Student: The target is inositol monophosphatase from Actinomycetota: MAELTSVLKSSSSDEEILFALRQGAGIAQAVASTITDWSFSGAVSGQYRADLSVNDAVLGAFSGFGCGVLSEESGATGVVPTSPSELGEGLVIVVDPIDGSTNASRGIPWYATALCAVDQHGPRVAVVAQLCAPHVEYVAIRGKGAWRNGLALTAHSERPMAESVIGVSGPPPALRPWWQFRALGSAALDLCLVAEGALDGYLDCDTHGVWDYLASLLICQEAGVHIADAFGRDLCHFGHSERRTPVAARGKENLQALCDLRTASS

The starting binder is a nanobody, numbered sequentially along its chain: EVQLVESGGGLVQPGGSLTLSCAASGFTFSRYFMAWYRQAPGKKRELVAFILTGGNGSYMDSVKGRFTISRDNAKNSVYLQMNSLRAEDTAVYYCAAIFGIGYEKSWGQGTLVTVSS

Folding the sequences together gives this model.
């Protein structure tokens, strides 16, 4: 007999959860590849009509899985408690349908869909998938590692800050202890560059919703990168109106230095 | 080996109807979302509709209300019912499985739909 829909729960295997996230990422790419209208929606400042189109398709793809969804564009769908610790046997998928949508609207090839399944113990399975060529896929599974296009990501040695290239979001501070910085326009992908060793750290000079960074947080952690909120708050949460200031580095000294820089500049 | 074989295309008058079929093999069909794409002469291939494993379909605006996607997991088949056809629906239609991101989907030769008087 043909087997159909699997409901996703905390008891679901990592492989079934990853399969579901990859299906969502595939639909996001399919819809994004057909979009020619990048005008603003008019409903929310900075929201493109394309954001809504990709969001609707991804939510549709997840509707049969019986899990909660927290999306930048549509908020909470299904059962989404206040925090991960309240999930019990449930799952929530945290979704950024298009991270870097301004880049997409301008033809700058640095934007992705970001998907993170969360259980009562926090981020469980993550996919960050570039929606434009070269279509890089980052994956992480808690306790099992992280991959870029199927190749395992490994820990890198911490460089001295003065020799480091730091990814930044928002306007960087006047005091810049690093060698160089990159402001590429997608926090999800910038954090993935830290995980793969192309960047030495990341500093959020603005603020972000949980969907912008949560998938990349797990990818960083599984690749041996330290990641924290500059102000000491929990990075894994389900508050749609809440924001955080993620900071990543390969070692604790550089992480603390970047956090101190961020808090001093507030 | 993944194979997708489209059929059911033909010549039809504006306002007419046509049903496309796609037979799938080489993978566990019931686990994958399926999609129909089309490519008109001189244009890029575009998504038309997709269908979840449980049978809920979604449609691009250009075909919404006129086209219906369906699947039969027992027969490893996906269908596209096309109603109220217009000249701009003329294209080669391809079915595809959604395997993930960043690669060419498996395609057959497609099936040609021509809408003209």
């Amino acid at each position: 007999m043909a087997e159909l829909t699997s409901v996703l729960k905390s008891s679901s295997s990592d492989e079934e959860i990853l399969f579901a996230l990859r299906q969502g990422a595939g639909i996001a790419q399919a819809v994004a590849s057909t979009i020619t209208d990048w005008s603003f929606s008019g409903a929310v400042s900075g929201q493109y009509r394309a954001d809504l189109s990709v969001n609707d398709a991804v939510l549709g793809a997840f509707s049969g899985f019986g899990c909660g969804v927290l999306s930048e564009e549509s908020g909470a769908t299904g059962v989404v408690p206040t925090s991960p610790s309240e999930l019990g046997e449930g799952l929530v998928i945290v979704v950024d349908p298009i991270d870097g949508s301004t880049n997409a609207s301008r033809g700058i090839p640095w934007y992705a869909t970001a998907l993170c399944a969360v259980d009562q113990h926090g981020p469980r399975v993550a996919v960050v998938a570039q929606l434009c060529a070269p279509h890089v896929e980052y994956v992480a599974i808690r306790g099992k590692g992280a991959w870029r296009n199927g190749l395992a990501l490994t820990a890198h040695s911490e460089r001295p800050m003065a020799e480091s290239v730091i990814g930044v979001s928002g306007p960087p501070p006047a005091l810049r202890p690093w060698w160089q910085f990159r402001a590429l326009g997608s926090a999800a992908l910038d954090l993935c560059l830290v995980a793969e060793g192309a960047l030495d750290g990341y500093l959020d000079c603005d603020t972000h919703g949980v969907w912008d960074y949560l998938a990349s947080l797990l990818i960083c952690q599984e690749a041996g990168v330290h990641i924290a909120d500059a102000f000491g708050r929990d990075l894994c949460h389900f508050g749609h109106s809440e924001r955080r200031t993620p900071v990543a580095a390969r070692g604790k000294e550089n992480l603390q230095a970047l956090c101190d820089l961020r808090t001093a500049s507030s | 080996e993944v194979q997708l074989v489209e059929s059911g295309g033909g010549l039809v008058q504006p306002g007419g109807s046509l049903t496309l079929s796609c037979a799938a093999s080489g993978f566990t069909f019931s686990r994958y979302f399926m999609a129909w794409y089309r490519q008109a002469p001189g244009k890029k291939r575009e998504l038309v509709a997709f269908i979840l494993t449980g049978g809920n379909g979604s449609y691009m605006d250009s075909v919404k209300g006129r086209f219906t996607i369906s699947r039969d997991n027992a027969k490893n088949s996906v269908y596209l019912q096309m109603n109220s056809l217009r000249a701009e629906d003329t294209a080669v239609y391809y079915c595809a499985a959604i395997f993930g991101i960043g690669y060419e989907k498996s395609w057959g030769q497609g099936t040609l739909v021509t809408v003209s008087s």

Tutor: All the structures and binding outcomes here are computed predictions, not measurements.

Student: The first round changes the binder's G to N at position 54 and I to Y at position 101. Tell me what that does to affinity.

Tutor: It raises predicted affinity, so this variant becomes the parent, the design that later swaps build on. In CDR3, I101 rests against the target's Q29, A129 and E137. Y101 keeps those, adds target A25, Q130, H135 and V136, and hydrogen-bonds to the backbone of the last three. In CDR2, G54 has no stable partner, and N54 only grazes target L4, T5 and G64. Tyrosine makes the richer contacts, but the gain belongs to the pair.

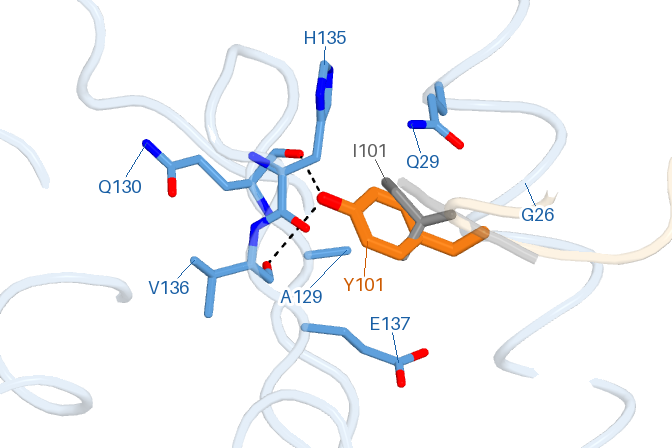
I (gray) to Y (orange) at position 101, with target residues including Q130, H135 and V136 in blue. In every panel, a dashed line is a polar contact in that particular model; the text follows the consensus of the predictions, so the two can differ.

Student: Would F to W at position 33, with I to L at position 98, help or hurt?

Tutor: Hurt badly, the predictions say. The parent's F33 sits against target Q23, I27 and A61, and its I98 against target G26 and I27. The variant cannot be placed reliably. That surface may tolerate little change in shape, though either swap could be responsible.

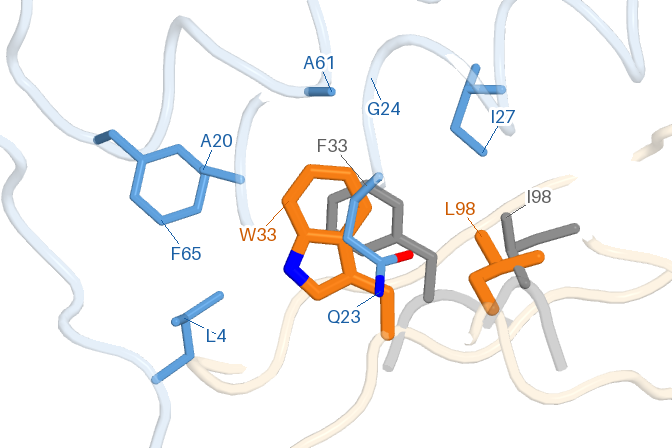
F to W at position 33 and I to L at position 98, with target Q23, I27 and A61.

Student: Is it correct that T to I at position 53 outperforms the parent?

Tutor: Incorrect; predicted binding is on par, so the parent stays. T53 in CDR2 has no lasting contact, and isoleucine merely brushes target S6. The binder's R31 also leaves target F19, at no evident cost.

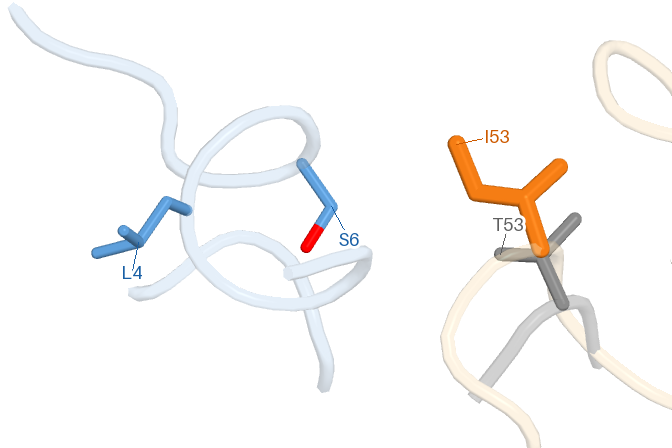
T to I at position 53, with target L4 and S6.

Student: True or false: with Y to L at position 32 and F to W at position 33, the binder no longer binds as well as the parent.

Tutor: True, it is predicted to bind far less well. These CDR1 rings normally cover target F19, Q23, I27 and A61, and now no dependable binding arrangement emerges. Tryptophan at 33 is again a suspect, but it is not tested alone.

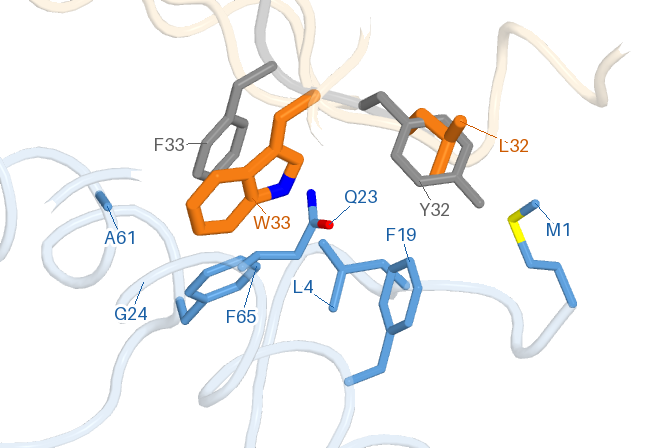
Y to L at position 32 and F to W at position 33, with target F19, Q23 and A61.

Student: Tighter or looser after Y to W at position 101?

Tutor: Looser, as modelled. Tryptophan keeps most of the packing but loses target V136 and the hydrogen bonds to the target's backbone, while binder R31 slips off target F19. This suggests the site rewards tyrosine's hydroxyl as well as its ring.

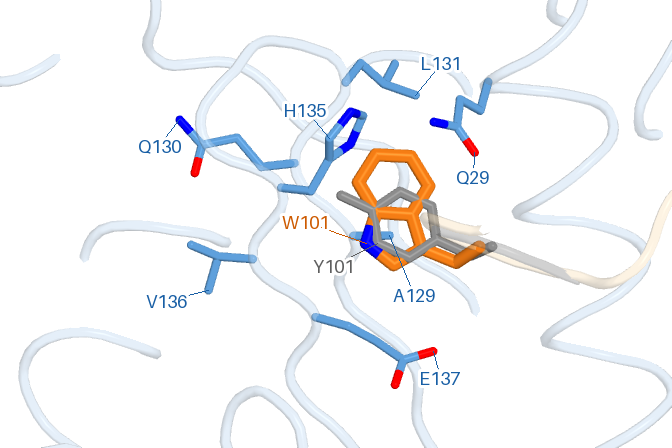
Y to W at position 101, with target Q130, H135 and V136.

Student: Suppose someone swaps F to L at position 99. Is that an upgrade?

Tutor: No, a predicted downgrade. Either side chain at this CDR3 position only skims target Q23, so the contacts don't explain the loss.

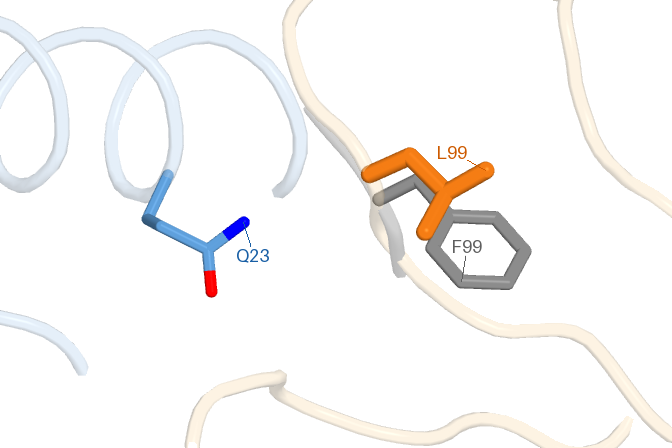
F to L at position 99, with target Q23.

Student: Tell me what I to Q at position 98 does to affinity.

Tutor: It sharply lowers computed affinity. I98 lies on the target helix at G26 and I27, whereas the glutamine variant finds no convincing fit. A polar amide probably suits that nonpolar patch poorly.

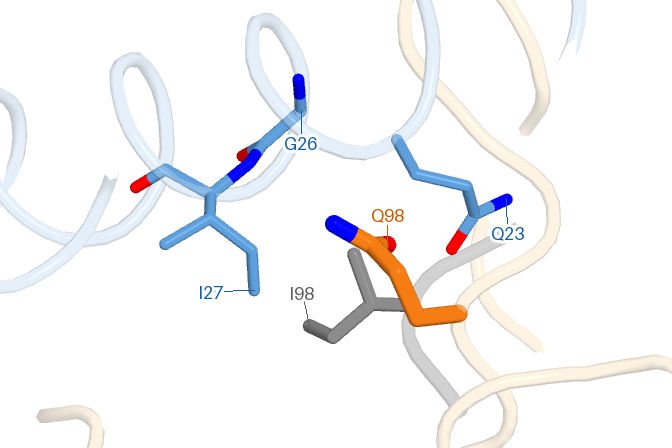
I to Q at position 98, with target Q23, G26 and I27.

Student: Would R to F at position 31 help or hurt?

Tutor: It is expected to hurt. R31 in CDR1 leans on target F19, while phenylalanine turns to M1 and E3 at the start of the target chain. Framework L47 also loses target V31. The new contacts apparently make a poor trade.

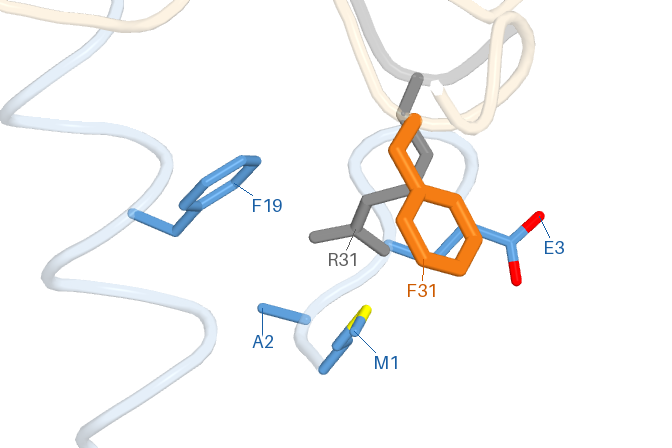
R to F at position 31, with target M1, E3 and F19.

Student: Is it correct that R to Y at position 31 beats the parent?

Tutor: Incorrect; it underperforms in the prediction. Tyrosine only glances off target L4 and F19. Neither aromatic matches arginine, perhaps because its charge matters: in the starting design it forms a salt bridge with target E16.

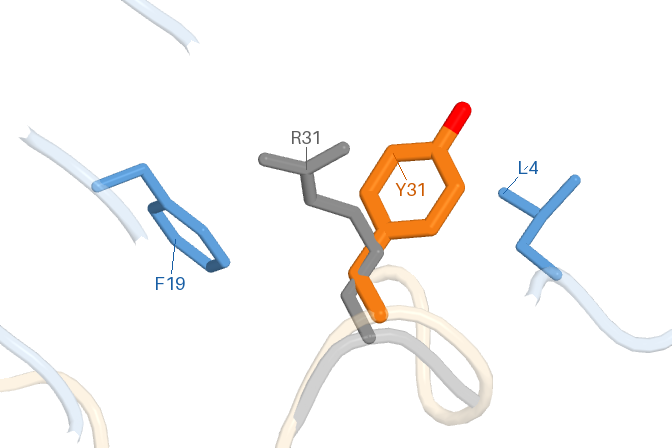
R to Y at position 31, with target L4 and F19.

Student: True or false: S to M at position 30 weakens binding.

Tutor: False; modelled binding is about the same, and the swap is not kept. S30 in CDR1 hardly reaches target E3, and methionine settles against target L4. An added contact need not add affinity.

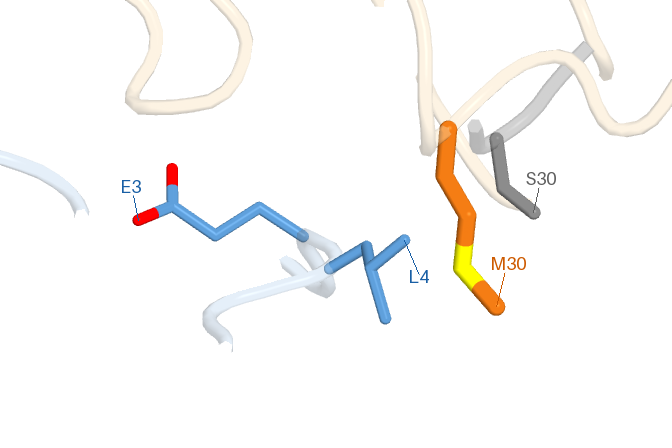
S to M at position 30, with target E3 and L4.

Student: Tighter or looser after L to Q at position 52?

Tutor: Much tighter by prediction, and this becomes the parent. L52 in CDR2 rests on target G60 and A61, near the end of a helix. Glutamine hydrogen-bonds to target S63 and the backbone of G60, A61 and G64. Helix ends expose backbone groups, which the amide plausibly satisfies. Elsewhere, binder F50 gains target G60 and A61, binder L47 leaves target A30 and V31, and binder D61 nears the target's similarly charged D56.

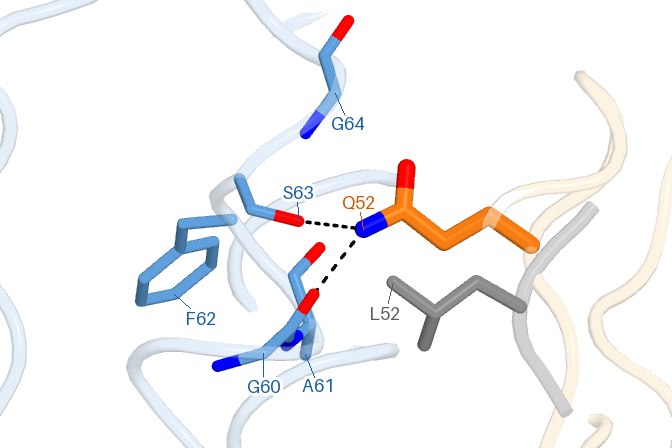
L to Q at position 52, with target G60, A61, S63 and G64.

Student: Suppose we take S to V at position 58. An upgrade?

Tutor: Yes, a predicted upgrade, and the new parent. Serine in CDR2 scarcely meets target G60, while valine packs against it, probably covering surface that glycine leaves open. Binder Q52 also gains a hydrogen bond to the backbone of target S63 and contact with target F65.

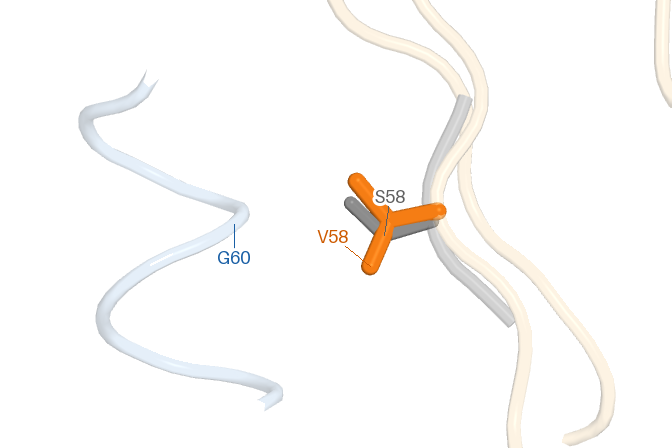
S to V at position 58, with target G60.

Student: Tell me what F to H at position 33, with Y to R at position 101, does to affinity.

Tutor: Predicted affinity falls steeply. The parent's F33 touches target Q23, A61 and F65, and its Y101 fills the site around target Q130 and H135. The variant has no trustworthy placement. Both swaps put more polar groups into packed sites, but their effects can't be separated.

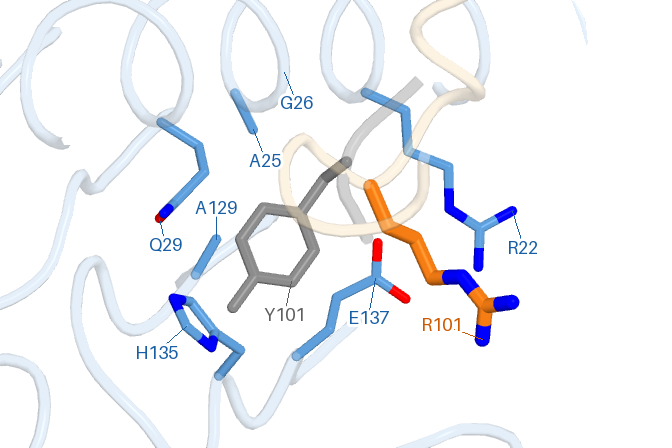
Y to R at position 101, with target Q29, H135 and E137.

Student: Would Y to W at position 32 help or hurt?

Tutor: Hurt a great deal, as computed. Either ring contacts target F19, but binder Q52 loses target F65 and its bond to the backbone of target S63. The bulkier ring may shift the binder enough to disturb CDR2.

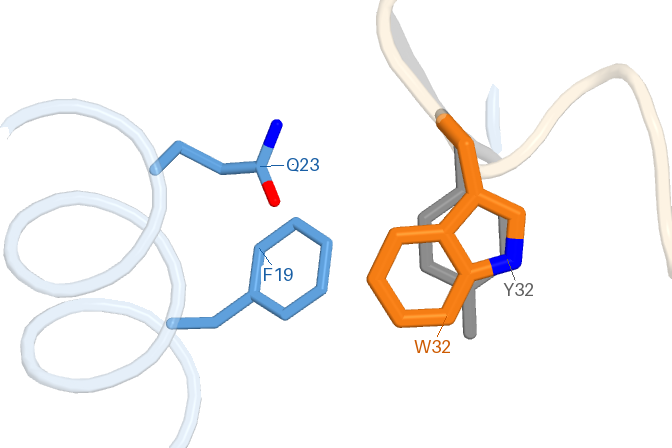
Y to W at position 32, with target F19 and Q23.

Student: Is it correct that F to E at position 33 outperforms the parent?

Tutor: Incorrect; it is predicted to fall far short. F33 nestles among target Q23, A61 and F65, and with glutamate the binder's position becomes uncertain. Putting a charge in that largely nonpolar spot is probably costly.

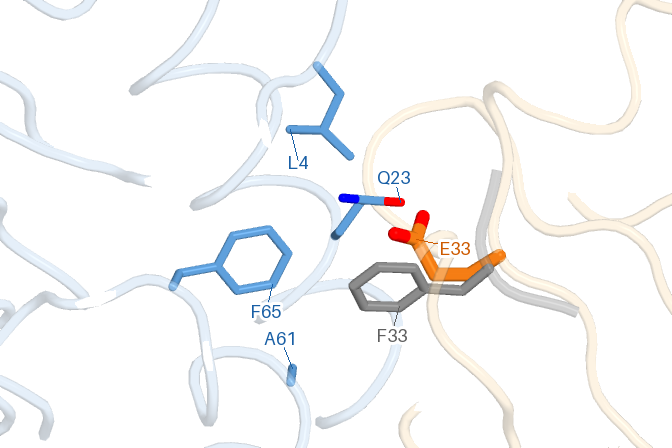
F to E at position 33, overlaid on the parent's pose, with target Q23, A61 and F65.

Student: True or false: N to D at position 56 weakens binding.

Tutor: True, according to the model. N56 in CDR2 lightly touches target S63, while aspartate holds no steady contact. Binder F33 and Q52 both lose target F65, and Q52 trades its bond to the target backbone at S63 for one at G64. The charge may unsettle the fit against this loop.

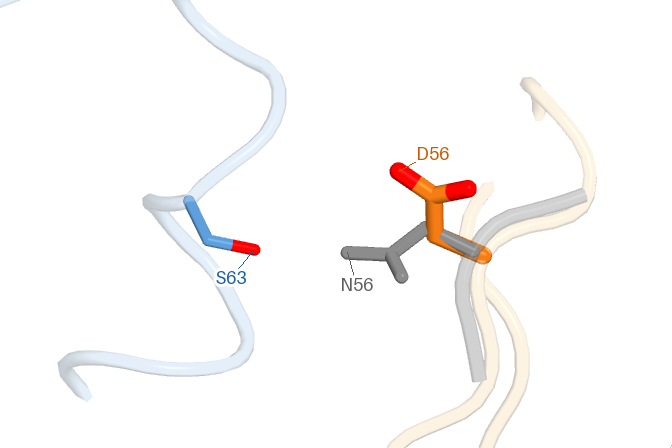
N to D at position 56, with target S63.

Student: Tighter or looser after Q to L at position 52 and I to L at position 98?

Tutor: Far looser, as predicted. L52 touches target A61 but lacks glutamine's hydrogen bonds. L98 makes a backbone hydrogen bond to target Q23 but loses target I27. Binder F33 and F50 also lose target F65 and G60, respectively. The drop fits the earlier round at position 52, though L98 may contribute.

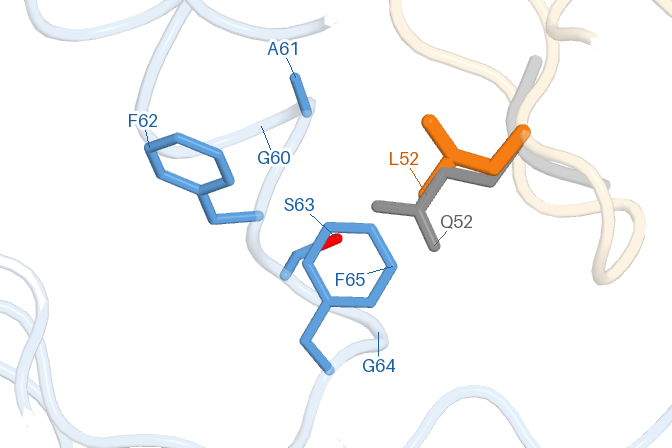
Q to L at position 52, with target G60, A61, S63 and F65.

Student: Which design comes out best?

Tutor: The current parent, carrying Q52, N54, V58 and Y101, is predicted to bind far better than the start, with a confidently modelled interface: EVQLVESGGGLVQPGGSLTLSCAASGFTFSRYFMAWYRQAPGKKRELVAFIQTNGNGVYMDSVKGRFTISRDNAKNSVYLQMNSLRAEDTAVYYCAAIFGYGYEKSWGQGTLVTVSS

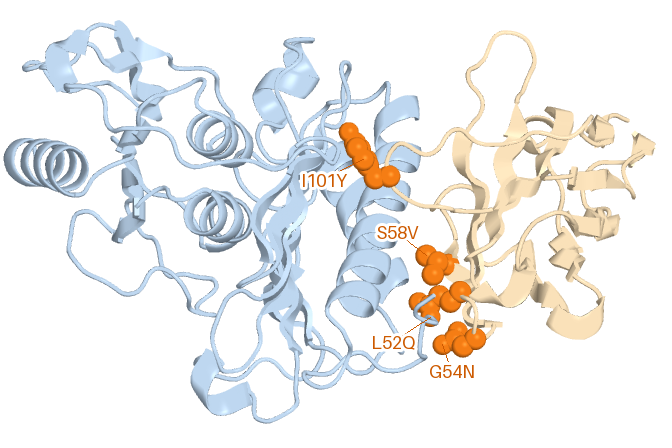
The final complex, with the target pale blue, the binder pale orange and side chains that differ from the start as orange spheres.

Student: What does this target want from a binder?

Tutor: The predictions favor nonpolar packing on its helices, flanked by hydrogen bonds to its backbone. On the binder, that means phenylalanine at 33 and 50, isoleucine at 98 and valine at 58 for packing, glutamine at 52 for the helix end near target S63, and tyrosine at 101 for the backbone at target Q130 and H135. They also favor keeping the binder's Y32 against target F19, along with its R31 and F99. They disfavor negative charge at 33 or 56, glutamine at 98, phenylalanine or tyrosine at 31, and tryptophan at 32, 101 and possibly 33.